# Mutating a minibinder against an Endozoicomonas sterol carrier protein

The target is an SCP-2 family sterol carrier protein from Endozoicomonas.

Target sequence: MSTVAEIIESMKTRFNADAAAGLDEVFQFDIEDADTYHLVIKDGNFDIVAGVHDDPSVTLIMDSETMVGVMSGEMDGMQAFMMGKLRAEGNMMLATKLNALFPN

Starting binder sequence: SRVEEIAREMMRIARELIRDNPNIEPNLRSLAKQVIDSLEKGELSREHFELIKIVFSPFVEKFKDAPEKFRRRLERLRDLSKEAVDELN

Structure prediction before any mutation:
Amino acid sequence: MSTVAEIIESMKTRFNADAAAGLDEVFQFDIEDADTYHLVIKDGNFDIVAGVHDDPSVTLIMDSETMVGVMSGEMDGMQAFMMGKLRAEGNMMLATKLNALFPN
Amino acid sequence: SRVEEIAREMMRIARELIRDNPNIEPNLRSLAKQVIDSLEKGELSREHFELIKIVFSPFVEKFKDAPEKFRRRLERLRDLSKEAVDELN
Repeated sequence: MSTVAEIIESMKTRFNADAAAGLDEVFQFDIEDADTYHLVIKDGNFDIVAGVHDDPSVTLIMDSETMVGVMSGEMDGMQAFMMGKLRAEGNMMLATKLNALFPN
Repeated sequence: SRVEEIAREMMRIARELIRDNPNIEPNLRSLAKQVIDSLEKGELSREHFELIKIVFSPFVEKFKDAPEKFRRRLERLRDLSKEAVDELN
């Protein structure tokens, strides 16, 4: 069973630089029962950093089970969003790009 | 242009949705705000309208039993986004 930390590490190997072309954005993962992380995408590169960012482009709010399920592909992200398990603040259209940025 | 007319109508409806429904579901409020902000900034690409259509369609189904005025606004937003996609093909 994957933890948030394990999913974060797996994301580092899954990054699709082609999908990141032209993006200069910060995704914040506000995980209710785990550490907060932020993902910085810039110039076809990414960095995943523990902690709160001062000005994220989008903040995704969810518990650790939902984070692991959605980012592993075991849970449908749109379904989680519709059920309220995943909430979004800011530029939420960016959230639709996560699957292309970190394909399973 | 027709797409610009569609965008103005979508922004108007999204503003009304937020204004008239202070207890609106938080993700739907965020989506409505994103529609306003993105279209004001001139994001009128086919891909952008397709994303709006895709995200709004499940909300139309989720709220199919809501009061008629609320439901029709959601339906109109979905339908306008589809029309914009069709205009940009």

Every structure and binding outcome here is predicted by computation, and none is measured.

## Leu31→Phe, Phe59→Asn and Lys62→Glu

The first variant combines Leu31→Phe in binder helix 2 with Phe59→Asn and Lys62→Glu in helix 3, and predicted affinity falls far below that of the starting design. No reliable bound structure emerges.

Originally, Leu31 rests on target Met92, Phe59 covers target Phe81 and Met82, and Lys62 lies along Met82 and hydrogen-bonds to its backbone. Asparagine offers little nonpolar surface and glutamate cannot donate that bond, so either could be costly. The starting design remains the running best.

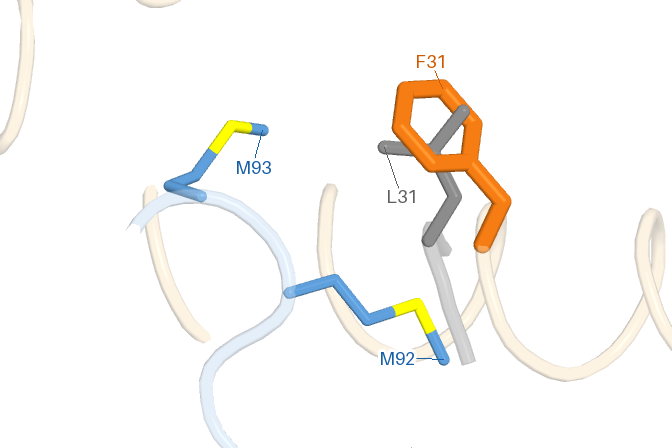
Leu31→Phe near target Met92 and Met93, with the old side chain gray, the new one orange and target residues blue. These views use one predicted model apiece and draw its polar contacts as dashes; the description keeps to bonds found in a majority of the models.

## Lys33→Leu

Lys33→Leu, in binder helix 2, leaves predicted affinity about the same. Neither side chain keeps in contact with the target, so the added hydrophobic surface has no partner there. Lys33 stays.

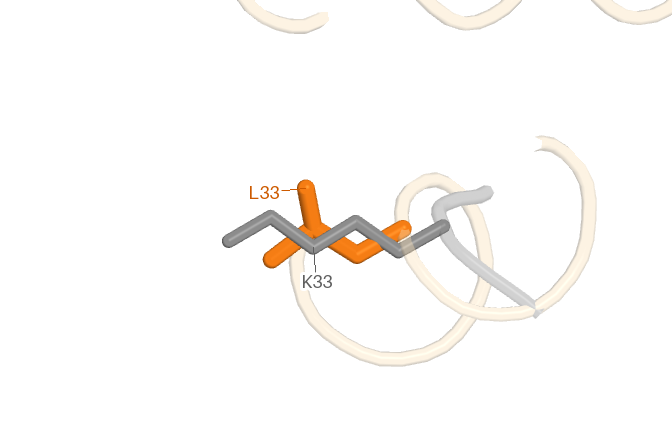
Lys33→Leu, with no target residue close enough to draw.

## Leu51→Val

With Leu51→Val in binder helix 3, predicted affinity is essentially unchanged. Valine is a carbon smaller but still meets target Met93, as leucine does, which suggests this contact needs no exact fit. The mutation is not kept.

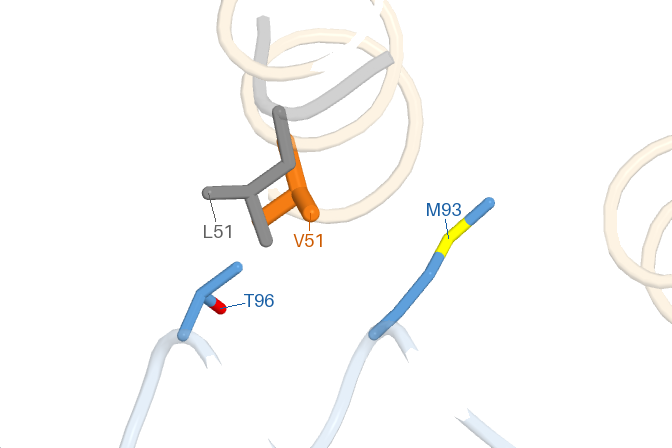
Leu51→Val beside target Met93 and Thr96.

## Glu43→Gln

Glu43→Gln removes a charge from a binder loop, and predicted affinity holds roughly level. The position makes no lasting target contact before or after. The running best keeps its glutamate.

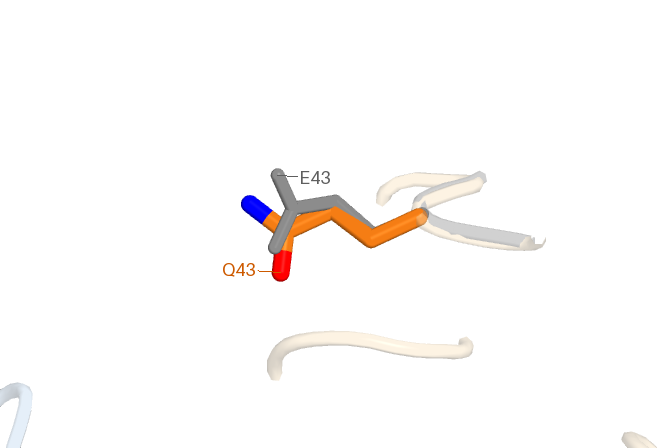
Glu43→Gln, with no target residue within drawing range.

## Ser30→Arg, Ile52→Leu and Phe59→Leu

Ser30→Arg in binder helix 2, joined by Ile52→Leu and Phe59→Leu in helix 3, sharply decreases predicted affinity. The binder's placement becomes uncertain, and the variant is dropped.

In the running best, Ser30 hydrogen-bonds to the backbone of target Ala88 and touches Met92, while Ile52 only grazes Met93. Arginine may crowd the serine's site, or leucine may cover target Phe81 and Met82 less well than the ring of Phe59. This variant cannot separate the two.

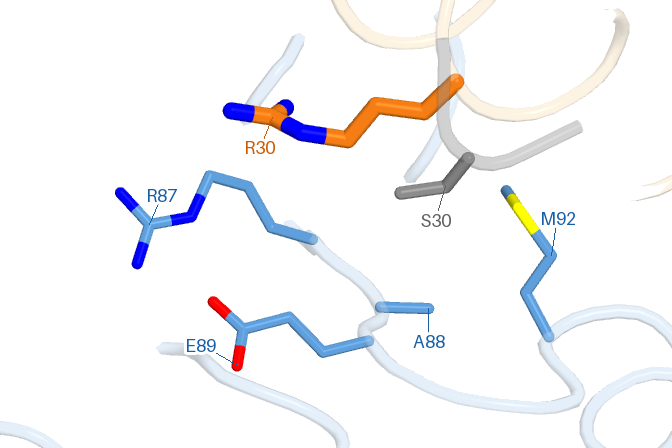
Ser30→Arg near target Arg87, Ala88, Glu89 and Met92.

## Leu31→Met

Predicted affinity barely moves with Leu31→Met in binder helix 2. The flexible methionine preserves leucine's contact with target Met92 and also reaches Phe81. An extra contact need not bring a benefit, and Leu31 stays for now.

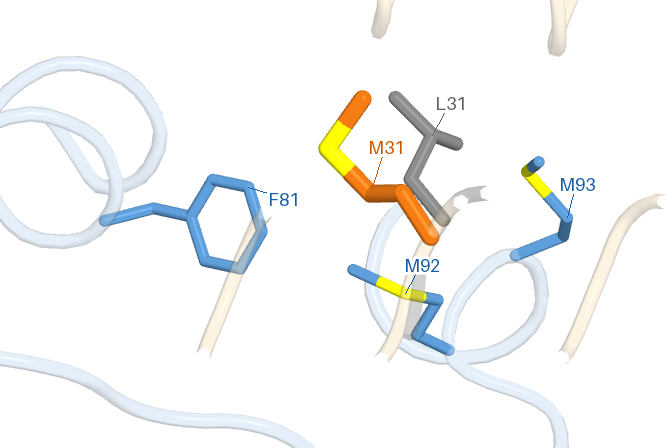
Leu31→Met among target Phe81, Met92 and Met93.

## Asn27→Gly, Pro58→Asp and Lys62→Arg

When Asn27→Gly in binder helix 2 accompanies Pro58→Asp and Lys62→Arg in helix 3, predicted affinity is far lower. The complex cannot be modelled with confidence, so the running best stands.

Asn27 normally hydrogen-bonds to the target backbone at Phe81, Leu86 and Ala88 while lying against Phe81 and Arg87. Glycine has no side chain to do this. Pro58 and Lys62 both touch target Met82, a poor partner for a charged aspartate, though arginine is a milder change. Any of the three may contribute.

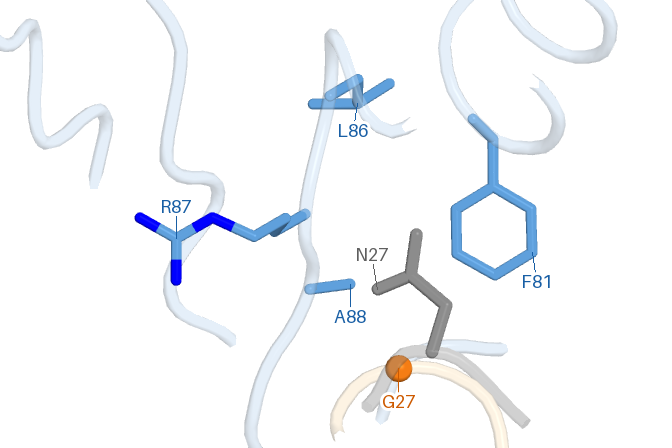
Asn27→Gly, laid onto the earlier design's pose, near target Phe81, Leu86, Arg87 and Ala88.

## Leu51→Phe

Leu51→Phe, in binder helix 3, increases predicted affinity. Where leucine touches only target Met93, the ring spans Met92, Met93 and Thr96. Methionine pairs well with aromatic rings, and the wider coverage probably explains the gain.

Elsewhere, binder Gln34 acquires a hydrogen bond to the backbone of target Met92, while binder Ser30 loses its bond to Ala88. This variant becomes the running best.

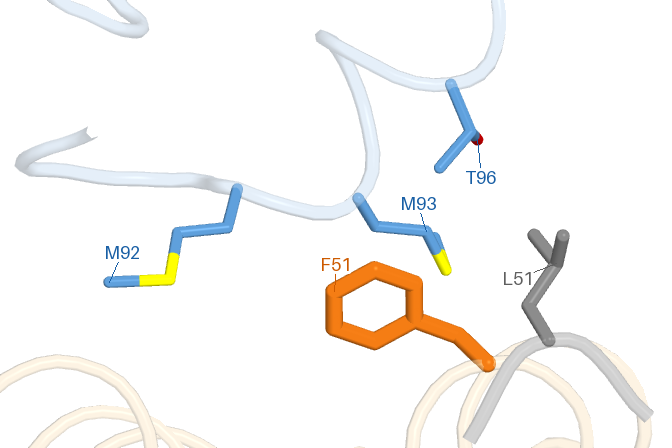
Leu51→Phe beside target Met92, Met93 and Thr96.

## Leu31→Phe, Glu47→Asp and Phe51→Tyr

Combining Leu31→Phe in binder helix 2 with Glu47→Asp and Phe51→Tyr in helix 3 lowers predicted affinity. Position 31 still meets target Met92. Glu47, however, lies against target Met93 and forms a salt bridge with Lys97, and the shorter aspartate does neither. Tyr51 retains Met93 and Thr96 but lets go of Met92.

The helix 3 losses are plausible causes, though neither is isolated. None of these mutations is carried forward.

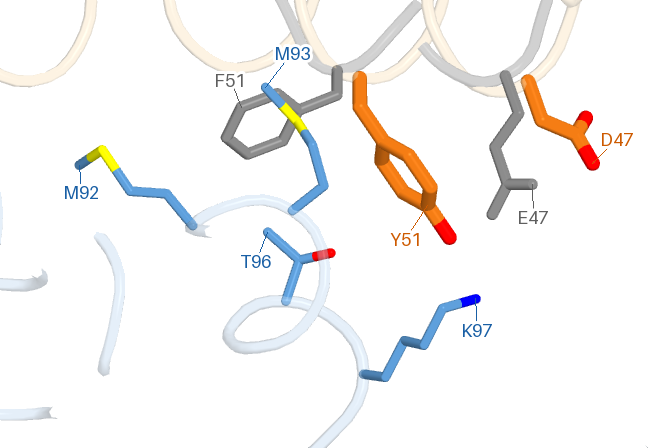
Phe51→Tyr and Glu47→Asp near target Met92, Met93, Thr96 and Lys97.

## Asn27→Ile, His48→Val and Phe59→Ile

Asn27→Ile in binder helix 2, with His48→Val and Phe59→Ile in helix 3, gives much lower predicted affinity. With no dependable binding geometry, the variant is set aside.

Isoleucine cannot reproduce the side-chain hydrogen bonds from Asn27 to the target backbone, and at position 59 it replaces the ring covering target Phe81 and Met82. Both seem likelier causes than losing His48, which only brushes target Met93.

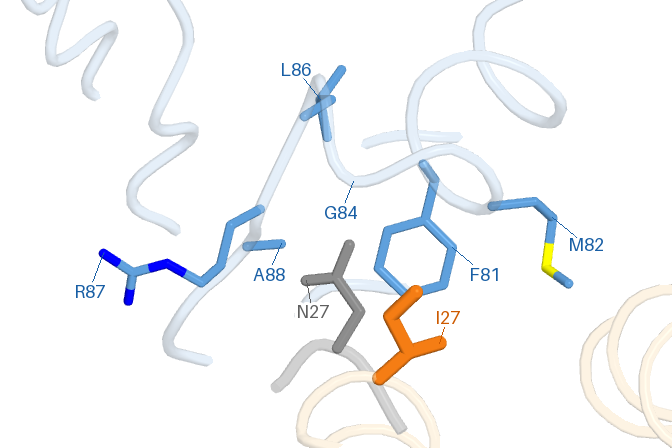
Asn27→Ile near target Phe81, Gly84, Leu86, Arg87 and Ala88.

## Glu25→Asn, Leu31→Glu and Gln34→Leu

Glu25→Asn in a binder loop, plus Leu31→Glu and Gln34→Leu in helix 2, decreases predicted affinity steeply. The prediction settles on no convincing complex, and the running best is unchanged.

Glu25 hardly meets target Gly84, so its replacement may matter least. Glutamate at 31 would put a charge against nonpolar target Met92. Gln34 contacts target Asn91 and Met92, and leucine would forfeit its hydrogen bond to the Met92 backbone.

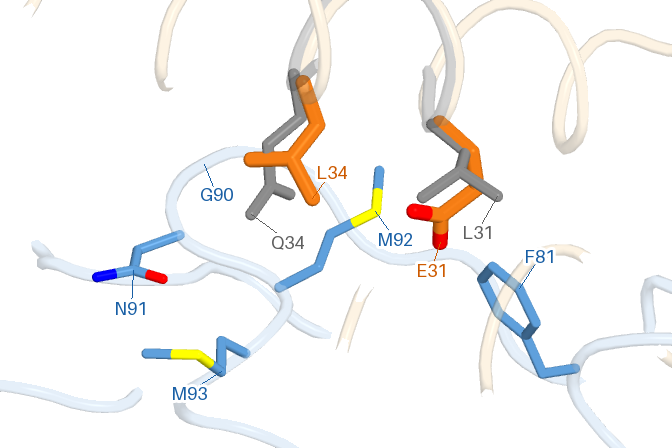
Gln34→Leu and Leu31→Glu, laid onto the earlier design's pose, near target Phe81, Asn91, Met92 and Met93.

## Arg12→Glu, Leu31→Phe and Gln34→Tyr

With Arg12→Glu in binder helix 1 and Leu31→Phe and Gln34→Tyr in helix 2, predicted affinity is far higher. Position 12 has no stable target contact in either form. Phe31 takes over leucine's place on target Met92, and Tyr34 keeps glutamine's contacts with Asn91 and Met92 without its hydrogen bond. Binder His48 now settles against target Met93.

Two more rings around Met92 may bury it more fully, but no single mutation can be credited. Phe31 also appeared in two rejected variants, which shows how companions can obscure a mutation's effect. All three enter the running best.

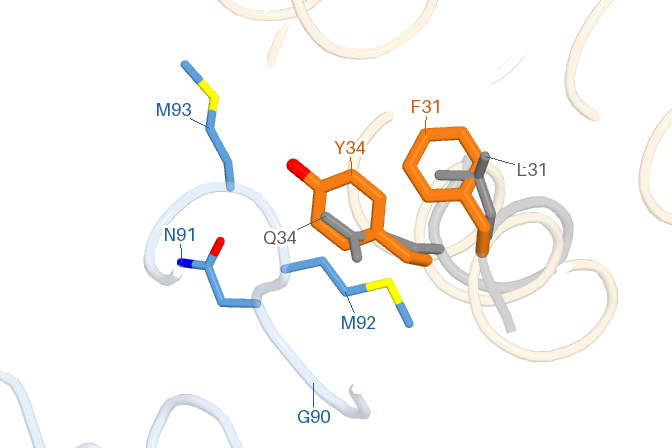
Gln34→Tyr and Leu31→Phe near target Gly90, Asn91, Met92 and Met93.

## Pro58→Leu

Predicted affinity increases with Pro58→Leu in binder helix 3. Proline touches only target Met82, whereas leucine also extends to Met78. The added nonpolar contact is a likely reason, and removing a proline may steady the helix too. Leu58 joins the running best.

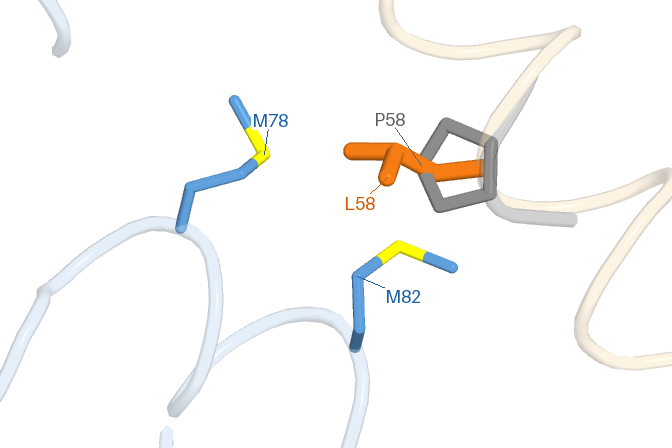
Pro58→Leu beside target Met78 and Met82.

## Asn27→Ile

Asn27→Ile, now alone in binder helix 2, greatly decreases predicted affinity. Isoleucine touches target Phe81 and Gly84, but the hydrogen bonds to the backbone of Phe81, Leu86 and Ala88 vanish, along with the Arg87 contact.

Binder Glu47 gains a salt bridge with target Lys97, and binder Val55 reaches Met78, without making up the loss. This stretch of target backbone appears to need a polar partner, and Asn27 stays.

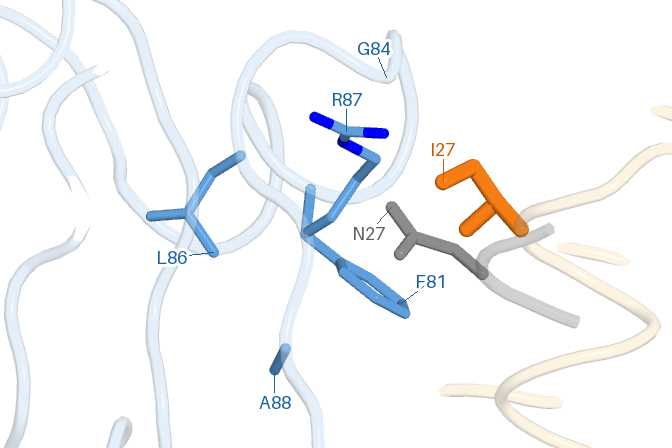
Asn27→Ile among target Phe81, Gly84, Leu86, Arg87 and Ala88.

## Leu58→Ile

For Leu58→Ile in binder helix 3, predicted affinity is lower. Both isomers contact target Met78 and Met82, but binder Lys62 no longer rests against Met82. Isoleucine branches closer to the backbone, which may alter the local fit and suit the helix less well. Leu58 is retained.

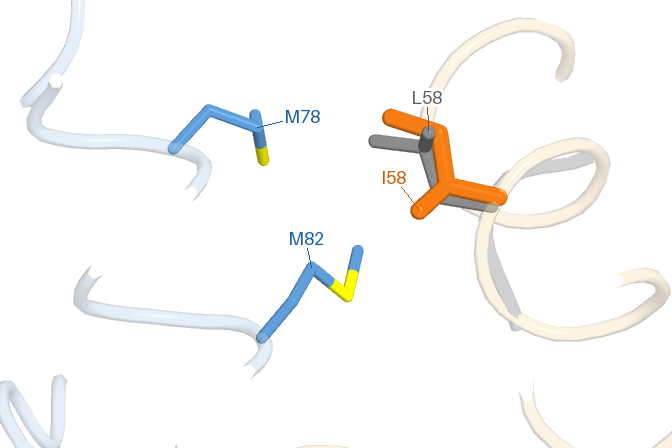
Leu58→Ile beside target Met78 and Met82.

## Asn27→Ser, Phe31→Tyr and Glu47→Asp

Asn27→Ser and Phe31→Tyr in binder helix 2, together with Glu47→Asp in helix 3, bring a large decrease in predicted affinity. Serine keeps the hydrogen bond to target Phe81 but misses Leu86, Arg87 and Ala88. Tyr31 trades target Met92 for Phe81, and Asp47 only skims Met93.

Binder Val55 picks up target Met78, yet each mutated position gives something up, and the cost may be shared. The variant is discarded.

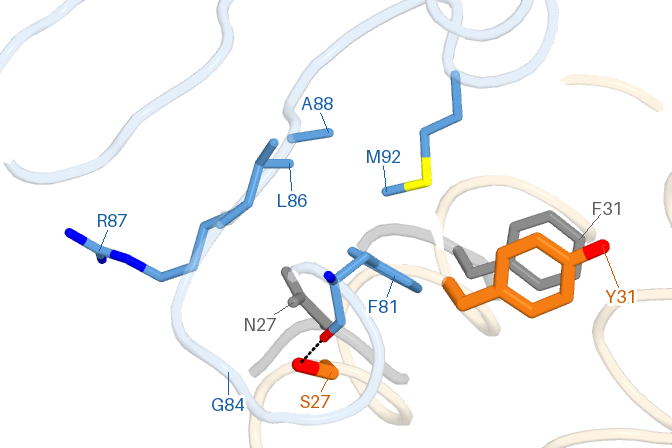
Asn27→Ser and Phe31→Tyr near target Phe81, Leu86, Arg87, Ala88 and Met92.

## Phe51→Asp

Phe51→Asp, in binder helix 3, decreases predicted affinity. Aspartate keeps only target Met93 of the ring's three partners, losing Met92 and Thr96. Binder His48 also leaves Met93, although Tyr34 now reaches it. A short, charged side chain seems a poor cover for this largely nonpolar patch, so Phe51 remains.

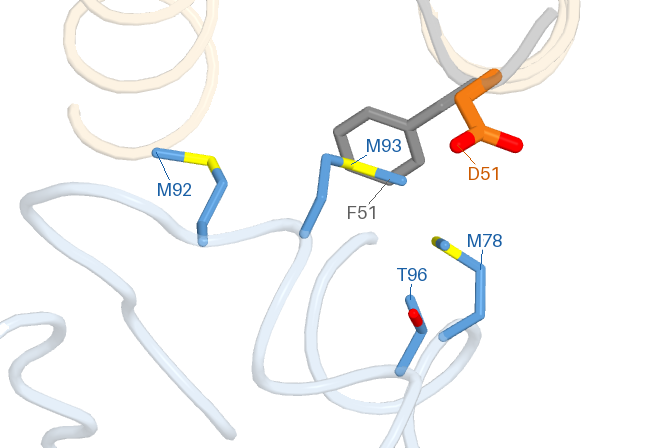
Phe51→Asp near target Met78, Met92, Met93 and Thr96.

## Phe31→Trp

With Phe31→Trp in binder helix 2, predicted affinity is much lower, and the mutation is rejected. Tryptophan retains target Met92 and adds Phe81, so the contacts alone do not explain the drop. Methionine reached the same pair without penalty in an earlier background, which suggests the trouble is the bulk and rigidity of the double ring.

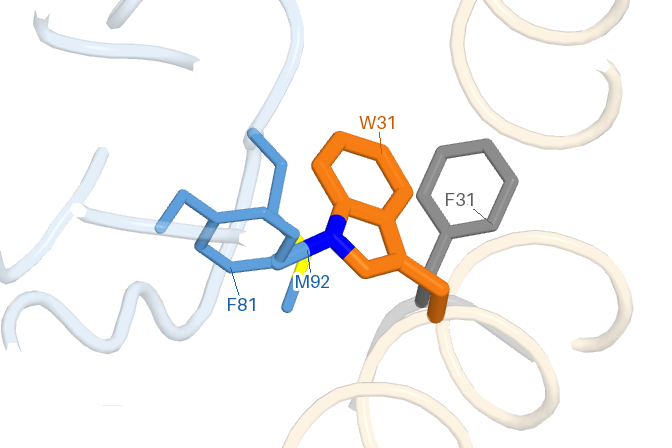
Phe31→Trp beside target Phe81 and Met92.

## The overall best design

The best design carries Arg12→Glu, Leu31→Phe, Gln34→Tyr, Leu51→Phe and Pro58→Leu. Its predicted affinity is far higher than that of the start, and its interface is modelled with confidence.

Final binder sequence: SRVEEIAREMMEIARELIRDNPNIEPNLRSFAKYVIDSLEKGELSREHFEFIKIVFSLFVEKFKDAPEKFRRRLERLRDLSKEAVDELN

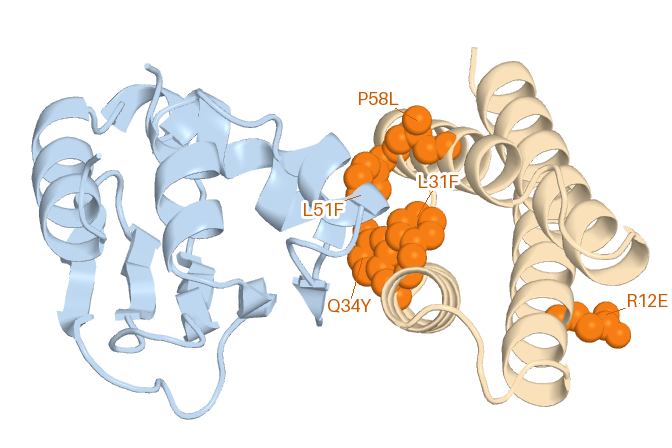
The whole final complex, with the target pale blue, the binder pale orange and side chains that differ from the start as orange spheres.

## What this target wants from a binder

The predictions favor a polar anchor beside broad nonpolar coverage of the target's methionines. The anchor is binder Asn27, whose amide suits the target backbone at Phe81, Leu86 and Ala88.

Around target Met92 and Met93, they favor aromatic residues at binder positions 31, 34 and 51, with Glu47 and His48 alongside. Phe51 is supported by single mutations, while Phe31 and Tyr34 were gained as part of a group.

Over target Met78 and Met82, leucine is preferred to proline or isoleucine at binder position 58. Phe59 covers target Phe81 and Met82, and Lys62 hydrogen-bonds to the Met82 backbone. Both look worth keeping, though they were only ever changed alongside other residues.

The predictions argue against replacing Asn27, enlarging position 31 to tryptophan, or putting acidic side chains on the nonpolar patches, most clearly at position 51. The changes tried away from the interface, at binder positions 33 and 43, offer no predicted benefit.